# Editing a nanobody against a YigZ family protein

The target is a YigZ family protein: MTDSVKPEKPYVTLGGEGTATIEEKRSEFIGYAAHVQDETEAQSFVRRIKAKHHDARHNVYAYVLGDTVQRYSDDGEPQGTAGIPVLDVLRKSGVTDACIVVTRYFGGILLGAGGLVRAYTAAAKAALDAAGTLTMERYAELRLRLSYADYQKLSAKLASLGATVDAVDFGGEVTLDVALKATAKDRFADAVRELFAGRVPVEARGERYDAR

The starting nanobody, numbered sequentially along its chain: QVQLQESGGGLVQAGGSLRLSCAASGRTFGVRGMGWFRQAPGKEREFVATIYSTGYVTYYTDSVKGRFTISRDNAKNTVYLQMNSLKPDDTAVYYCAALPPRRKDVRNPAEYAYWGQGTQVTVSS

This is the structural model for those sequences.
């Protein structure tokens, strides 16, 4: 459900870098997939692969960033046979913040347009599968200032409330920084209010994406 | 949770070199980048260098350009800071930090969610 969670929704990206090789009629298609988060990163990844394969005639690529940015390049292949198939692999997989490069070494036998579409699709999909996927979720970052006694009480309940500790500072009072899924923020705040009869405020410090 | 552990600090004479390492463990994929900050006594923590997870996008503060090189080993989830031509002004506690997904300002320590404990670098005249 792409539009149901506000302010922030989970997204799926690549779990790492992936590489795979497909051979079709002696042509070699080498797919590279990586997690990238803006055009600078995507362009840097493409340049790395092009440098590695400086003697290849084609370094086809596509990337998707956020909800709106999609780019591709045929890098000298016939229009519609390379870049769009690679982009379609990204679209159909439901990933974002991802880039795929497919390097081709010609093997002496022409594939035709259908063969190119099939080979680029296969190489891109194999590289994506090799990278794996990762769901990124929104986490709330919260701060509490507690007496030592209140800290002992809340500390015992953190796991059941889905909270993990980012930091603890033991001074005149205890400063406790926790993170928990954004969807559990209100439940956590309600539990703290109940536990301490409203004496302990819950301060929002920010939010971050992190792996589910 | 991402956990960061620095190593490689120490005492070195001016003009010398040190290599800092930062090993990341836990749920390490998904971070946008990892980098280094440093803090001298009585000063605010300052940005040194950051490398994005792709390994080819790097940022440096001006005072270390040409002397420090940040790099990463994806297989080991480790980031390195090679520090050459060290100066007494480089003396500080060096902290490794990791930038969560979609954070944009790599030079701002508030953008980093995960921090190491720090390693001391001392450059003597």
């Amino acid at each position: 459900m792409t539009d149901s969670v506000k302010p922030e929704k989970p997204y799926v990206t690549l779990g790492g870098e992936g590489t795979a090789t497909i051979e079709e009629k002696r042509s070699e298609f080498i797919g590279y997939a990586a997690h990238v988060q803006d055009e600078t990163e995507a362009q840097s990844f493409v340049r790395r692969i092009k440098a590695k394969h400086h003697d290849a005639r084609h370094n086809v690529y596509a990337y998707v960033l956020g909800d709106t940015v999609q780019r591709y390049s045929d890098d000298g292949e016939p229009q519609g046979t390379a870049g769009i198939p690679v982009l379609d692999v990204l679209r159909k997989s439901g990933v974002t913040d991802a880039c795929i490069v497919v390097t081709r070494y010609f093997g002496g036998i022409l594939l035709g347009a259908g063969g190119l579409v099939r080979a680029y699709t296969a190489a891109a999909k194999a590289a994506l599968d090799a990278a794996g996927t990762l769901t990124m979720e929104r986490y709330a970052e919260l701060r509490l200032r507690l007496s030592y006694a209140d800290y002992q009480k809340l500390s015992a309940k953190l796991a059941s409330l889905g909270a993990t500790v980012d930091a603890v500072d033991f001074g005149g009072e205890v400063t406790l920084d926790v993170a928990l899924k954004a969807t559990a923020k209100d439940r956590f705040a309600d539990a703290v209010r109940e536990l301490f009869a409203g004496r302990v405020p819950v301060e929002a410090r920010g939010e971050r994406y992190d792996a589910r | 949770q991402v956990q960061l552990q620095e190593s490689g600090g120490g005492l070195v004479q001016a003009g010398g070199s040190l290599r800092l390492s930062c090993a990341a463990s836990g749920r390490t994929f998904g971070v946008r980048g990892m980098g280094w900050f440093r803090q001298a006594p009585g000063k605010e923590r300052e940005f040194v260098a950051t490398i994005y997870s792709t390994g080819y996008v790097t940022y440096y503060t001006d005072s270390v350009k040409g002397r420090f090189t940040i790099s990463r080993d994806n297989a080991k989830n480790t980031v390195y800071l090679q520090m050459n031509s060290l100066k007494p002004d480089d003396t500080a506690v060096y902290y490794c930090a990791a930038l969560p997904p979609r954070r944009k300002d790599v030079r701002n320590p508030a953008e980093y969610a995960y921090w190491g404990q720090g390693t001391q670098v001392t450059v003597s005249s």

Every structure here is a computed model of target and binder, and every binding outcome is a prediction drawn from those models, not a measurement.

## CDR1 and CDR3

What does G30A, which adds a methyl group in CDR1, do for the nanobody? It is expected to make no real difference. Gly30 only grazes the target's His35, Gln37, Leu134 and Met136, and alanine brushes the same patch, apart from Gln37. The starting design remains the template, the best design so far, on which each new edit is made.

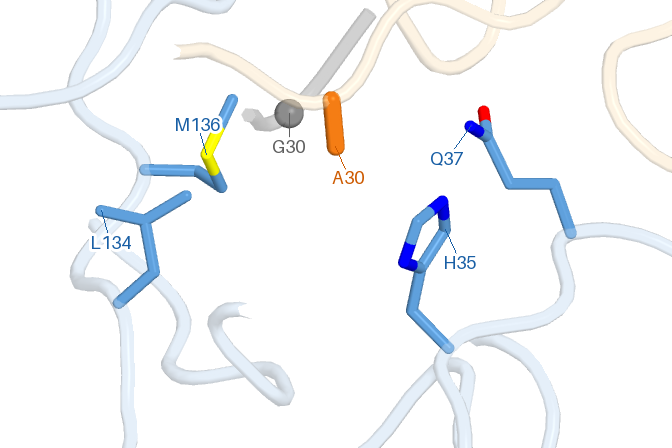
G30A beside target His35, Gln37, Leu134 and Met136, with the old side chain in gray, the new one in orange and target residues in blue. Here and below, any dashes link polar atoms that lie close in one sampled model; only those that persist from model to model count as bonds in the text.

How does A113D, which puts an acid near the end of CDR3, fare? It is expected to hurt badly. Ala113 rests against the target's Arg208, so you might anticipate a salt bridge, yet the variant has no reliable modelled placement. Perhaps this spot is too snug for a carboxylate, which is costly to strip of water.

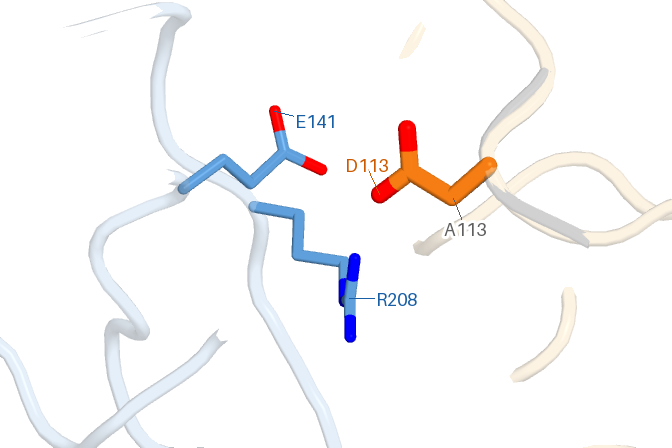
A113D laid onto the earlier design's pose, with target Glu141 and Arg208.

Can methionine stand in for a CDR3 arginine, as in R102M? This variant is predicted to bind far more weakly. Arg102 lies against the target's Tyr11 and Tyr209, forms a salt bridge with Asp97 and hydrogen bonds through its backbone to Gln37. With methionine, no convincing complex emerges, which suggests that a long side chain without the charged tip is not enough.

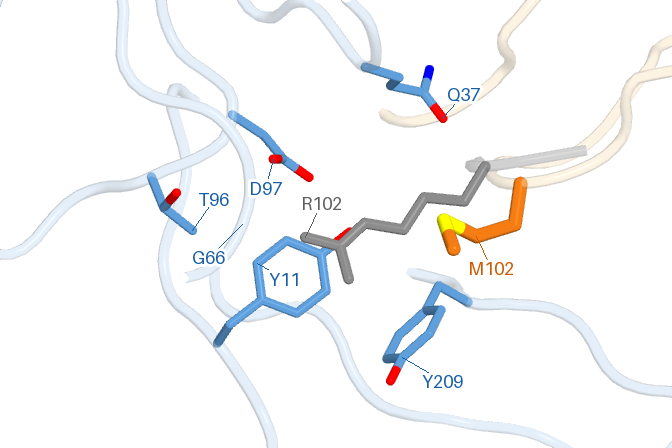
R102M with target Tyr11, Gln37, Asp97 and Tyr209.

## CDR2 and the middle of CDR3

What about methionine in place of a CDR2 tyrosine, Y52M? This edit is expected to help, and it joins the template. Both side chains press against the target's Glu41, so the contacts alone do not explain the gain. A flexible chain may simply settle beside that helix more easily than a rigid ring.

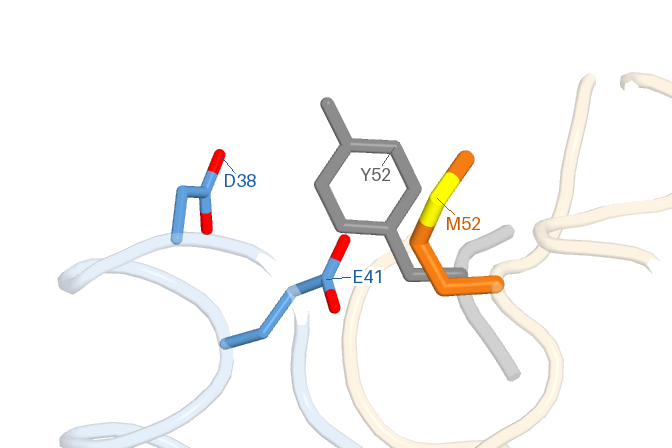
Y52M with target Asp38 and Glu41.

Does R102M behave differently now that the binder carries Met52? No, it is again expected to hurt greatly. Arg102 has the same partners in this template, including target Asp97, and without it the nanobody once more cannot be placed with confidence. The change in CDR2 apparently does not make this arginine dispensable.

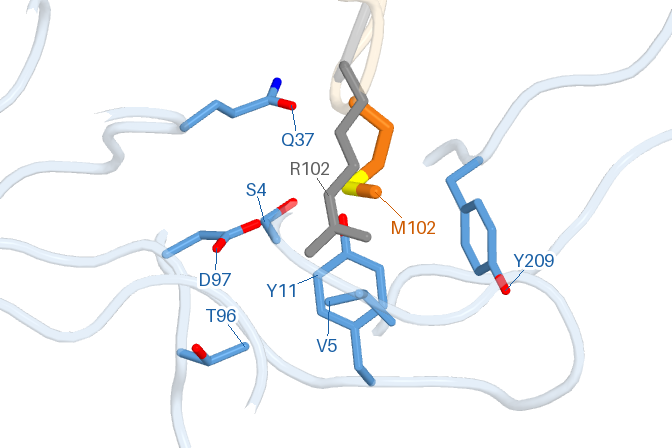
R102M in the Met52 template, with target Tyr11, Gln37, Asp97 and Tyr209.

And if that position takes a polar ring, R102H? Much weaker binding is predicted, with no dependable pose to inspect. Histidine could in principle stack with the target's Tyr11 or Tyr209. But it is shorter than arginine and mostly uncharged at neutral pH, so it probably cannot replace the salt bridge to Asp97.

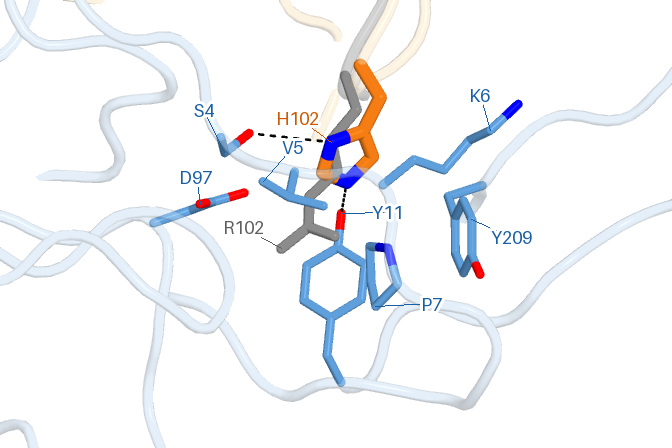
R102H with target Lys6, Tyr11, Asp97 and Tyr209.

What follows from T54S, which removes a methyl group in CDR2? The variant is predicted to bind far more weakly. Thr54 only skims the target's Glu17, His35 and Val36, and serine holds no lasting contact. Such light touches do not account for so large a loss. Threonine's branched side chain might help to shape the loop, but that is a guess.

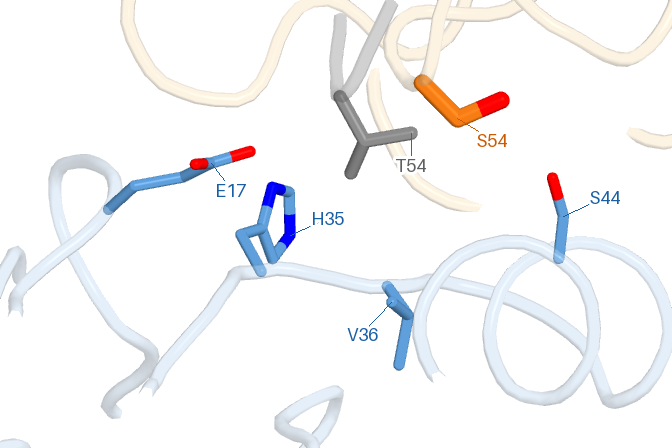
T54S with target Glu17, His35, Val36 and Ser44.

Two positions along, how does Y56K do? It is expected to hurt. Tyr56 leans on Arg48 in the target's helix, whereas lysine finds no stable partner, plausibly because it lacks the flat ring and shares arginine's charge. The effects spread: binder Phe29 and Gly30 gain contacts, but binder Arg32 and Val57 both lose their hold on target Glu41. The template keeps its tyrosine.

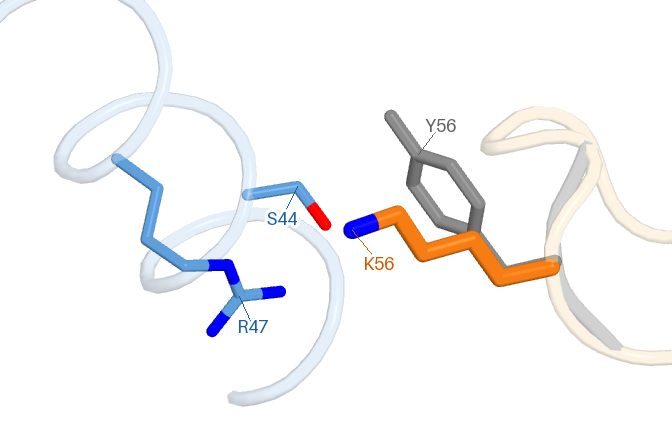
Y56K with target Ser44 and Arg47, the old binder laid onto the new pose.

Back in CDR3, what happens when an arginine becomes tyrosine, R103Y? The prediction is for far weaker binding. Arg103 makes a salt bridge with the target's Glu141 and a hydrogen bond to the backbone of Glu207, and the variant yields no trustworthy arrangement. A neutral ring cannot supply that charge pairing, which is the likely trouble.

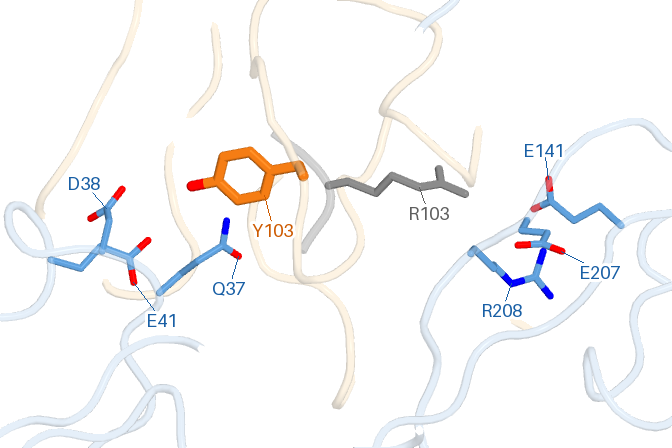
R103Y with target Gln37, Glu141, Glu207 and Arg208.

## CDR1 and the target's last strand

Now take the same exchange to CDR1: what does R32Y do? This variant is predicted to bind far more tightly, and it becomes the template. Arg32 sits against the target's Gln37 and forms salt bridges with Asp38 and Glu41. Tyr32 instead lies against Asp210 and hydrogen bonds to it.

The loop also gains contacts, with binder Thr28 meeting target Leu134 and Ala211, and binder Val31 meeting Gly15. CDR3 gives up some, including the backbone bond from Arg102 to target Gln37. The benefit may come from this reseating of CDR1 more than from the ring itself.

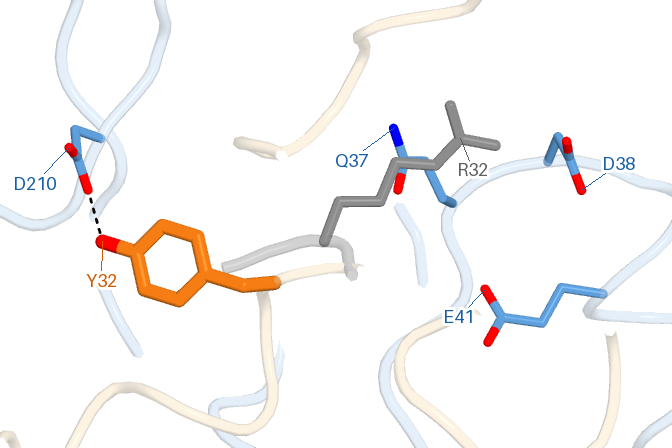
R32Y with target Gln37, Asp38, Glu41 and Asp210.

What would another CDR1 tyrosine, T28Y, bring? Predicted binding stays about the same, so Thr28 is kept. Tyrosine rests on the target's Leu134 and Ala211 just as threonine does. There seems to be room for a larger side chain here, but the added bulk finds no new partner.

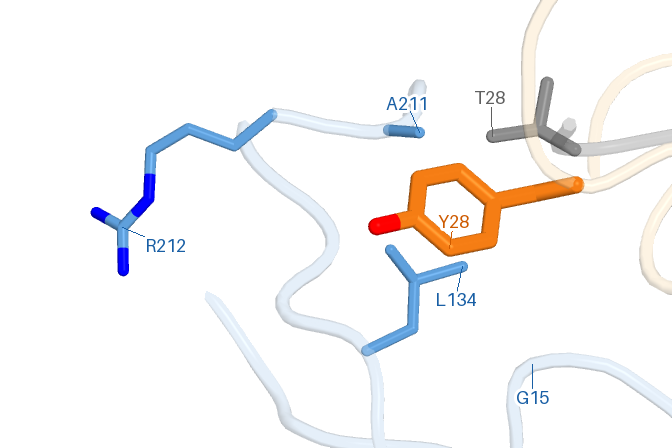
T28Y with target Gly15, Leu134, Ala211 and Arg212.

## Across the three loops

Suppose a CDR3 proline gives way to tryptophan, P101W? That is expected to hurt a great deal. Pro101 nestles against the target's Met136, while tryptophan reaches to Lys6 and Tyr209 and makes a backbone hydrogen bond to Gln37. Other contacts appear too, but binder Thr28, Tyr32 and Tyr56 lose their packing with target Leu134, Asp210 and Ser44, respectively. Trading a compact, rigid residue for a bulky one probably disturbs how the other loops sit.

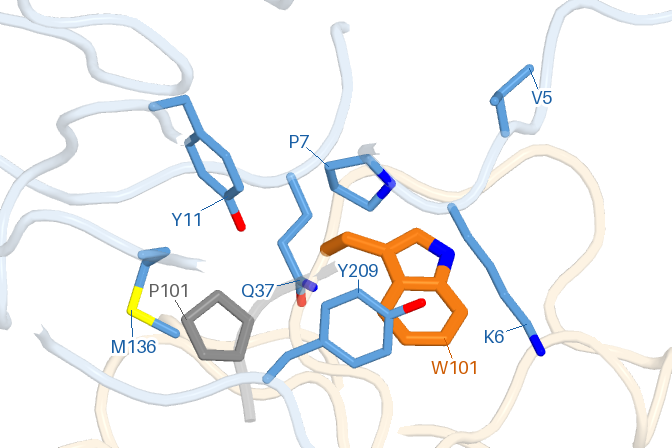
P101W with target Lys6, Gln37, Met136 and Tyr209.

How does CDR2 respond to V57H? The variant is predicted to bind more weakly. Histidine touches the target's Thr40 and Glu41, as valine does, so the differences lie elsewhere. Binder Met52 comes off target Gln37, binder Ser53 loses its hydrogen bond to the His35 backbone, and binder Tyr32 no longer lies against Asp210. The larger ring may nudge its neighbors out of position.

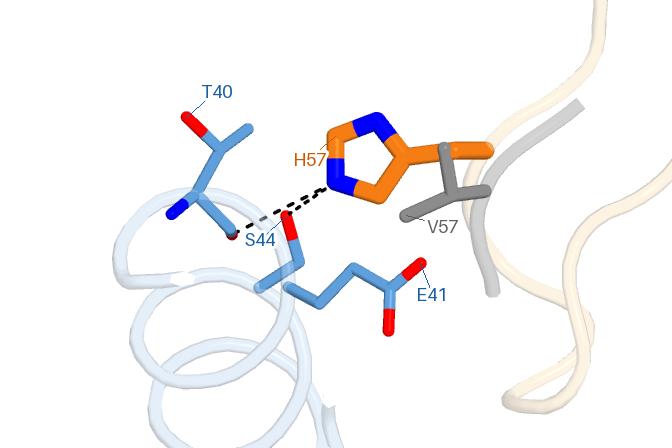
V57H with target Thr40, Glu41 and Ser44.

What of Y114K, at the end of CDR3? It is expected neither to help nor to hurt, and the template is unchanged. Tyr114 touches and hydrogen bonds to the target's Asp210. Lysine instead hydrogen bonds to Thr164 and forms a salt bridge with Asp166, while coming near the like charge of target Arg208. The gains and costs appear to cancel.

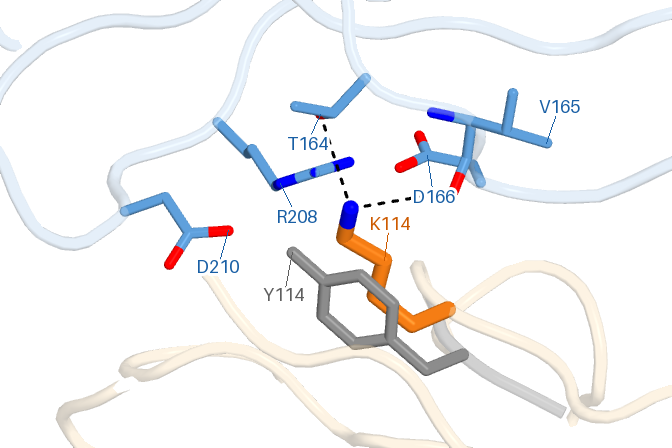
Y114K with target Thr164, Asp166, Arg208 and Asp210.

This round returns to CDR1: what does Y32V do? Tighter binding is predicted, and Val32 is carried forward. Tyrosine's contacts with target Asp210 disappear, and valine has no steady contact of its own. Elsewhere, the backbone of binder Gln1 now bonds to Asp210, binder Arg27 bonds to the backbone of target Arg212, and binder Tyr114 shifts its packing from Asp210 to Arg208, although binder Thr28 leaves Leu134. A small residue here may let the surrounding ones fit better.

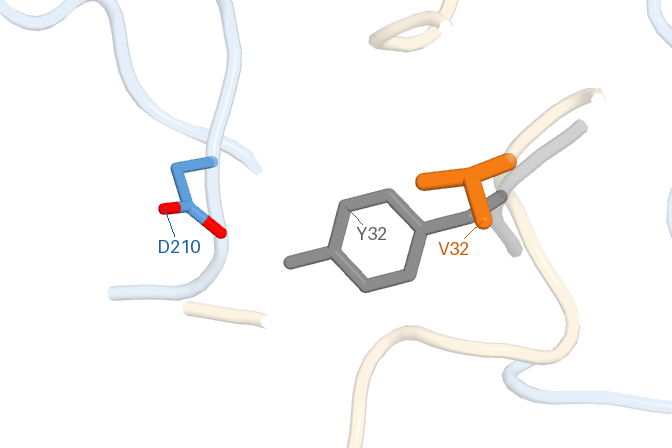
Y32V with target Asp210.

Does removing a negative charge from CDR3 with E111Q matter? Binding is expected to stay much as it is, and Glu111 remains. Neither side chain keeps in touch with the target. The backbone hydrogen bond from binder Val31 to target His35 is lost, without an evident cost.

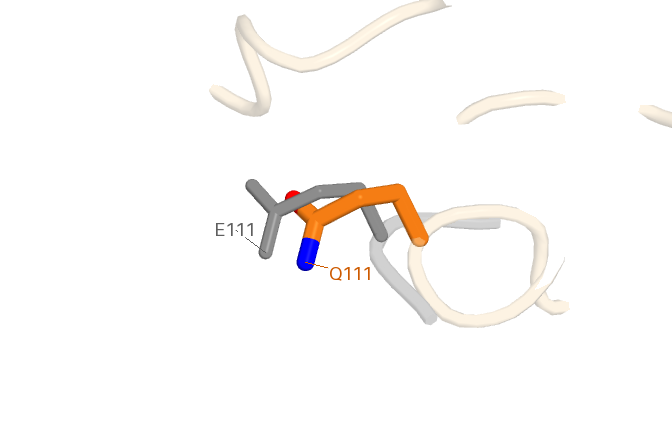
E111Q, with no target residue close enough to be drawn.

And what does reversing a CDR3 charge with R102E do? It is expected to hurt severely. In the template, Arg102 still lies against target Tyr11 and Tyr209 and pairs with Asp97, while the variant finds no credible pose. Glutamate would probably repel Asp97, but since methionine and histidine also fare badly, losing arginine may be explanation enough.

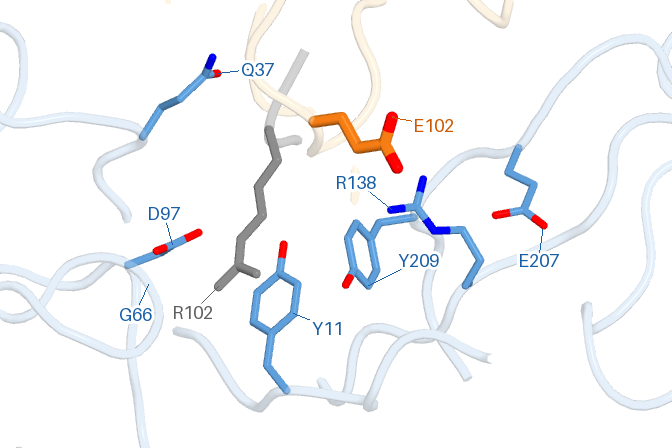
R102E laid onto the earlier design's pose, with target Tyr11, Asp97, Arg138 and Tyr209.

## The whole interface

The best design carries R32V+Y52M. Its complex is modelled with confidence, and it is predicted to bind far more tightly than the starting nanobody.

Its sequence is: QVQLQESGGGLVQAGGSLRLSCAASGRTFGVVGMGWFRQAPGKEREFVATIMSTGYVTYYTDSVKGRFTISRDNAKNTVYLQMNSLKPDDTAVYYCAALPPRRKDVRNPAEYAYWGQGTQVTVSS

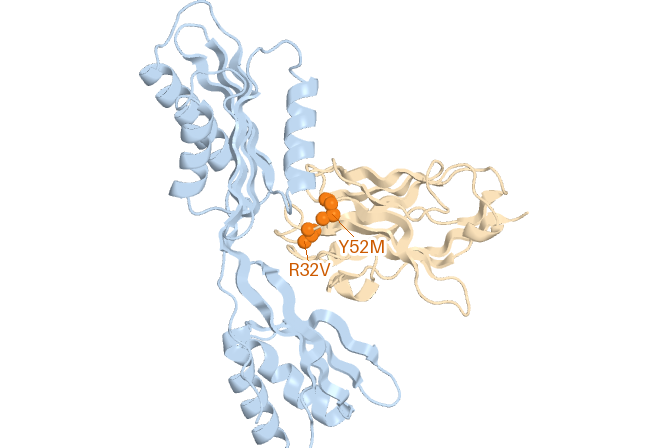
The final complex, with the target in pale blue, the binder in pale orange and the side chains changed by R32V+Y52M as orange spheres.

So what does this target want from a binder? In CDR3, the predictions favor arginine at 102, facing target Asp97, Tyr11 and Tyr209, and at 103, facing Glu141. They also favor compact residues nearby, with binder Pro101 on target Met136 and binder Ala113 on Arg208.

Along the target's helix, the predictions favor the binder's aromatic Tyr56 against Ser44, Phe45 and Arg48, and its small, branched Val57 against Thr40 and Glu41. Methionine is preferred to tyrosine at 52, and threonine to serine at 54. In the final model, binder Ser53 and Thr54 both hydrogen bond to target Glu41.

In CDR1, Val31 covers the target's Gly15, His35, Leu134 and Met136, and its neighbor at 32 does best with small, uncharged valine among the residues tried. Binder positions 28, 30, 111 and 114 accept the edits tested without predicted gain.

The predictions argue against replacing Arg102 or Arg103, placing an acid at 113 or lysine at 56, and adding bulky rings at 101 or 57. They also favor judging a salt bridge in its setting: those at 102 and 103 look worth keeping, while the design is expected to bind more tightly without the arginine that forms them at 32.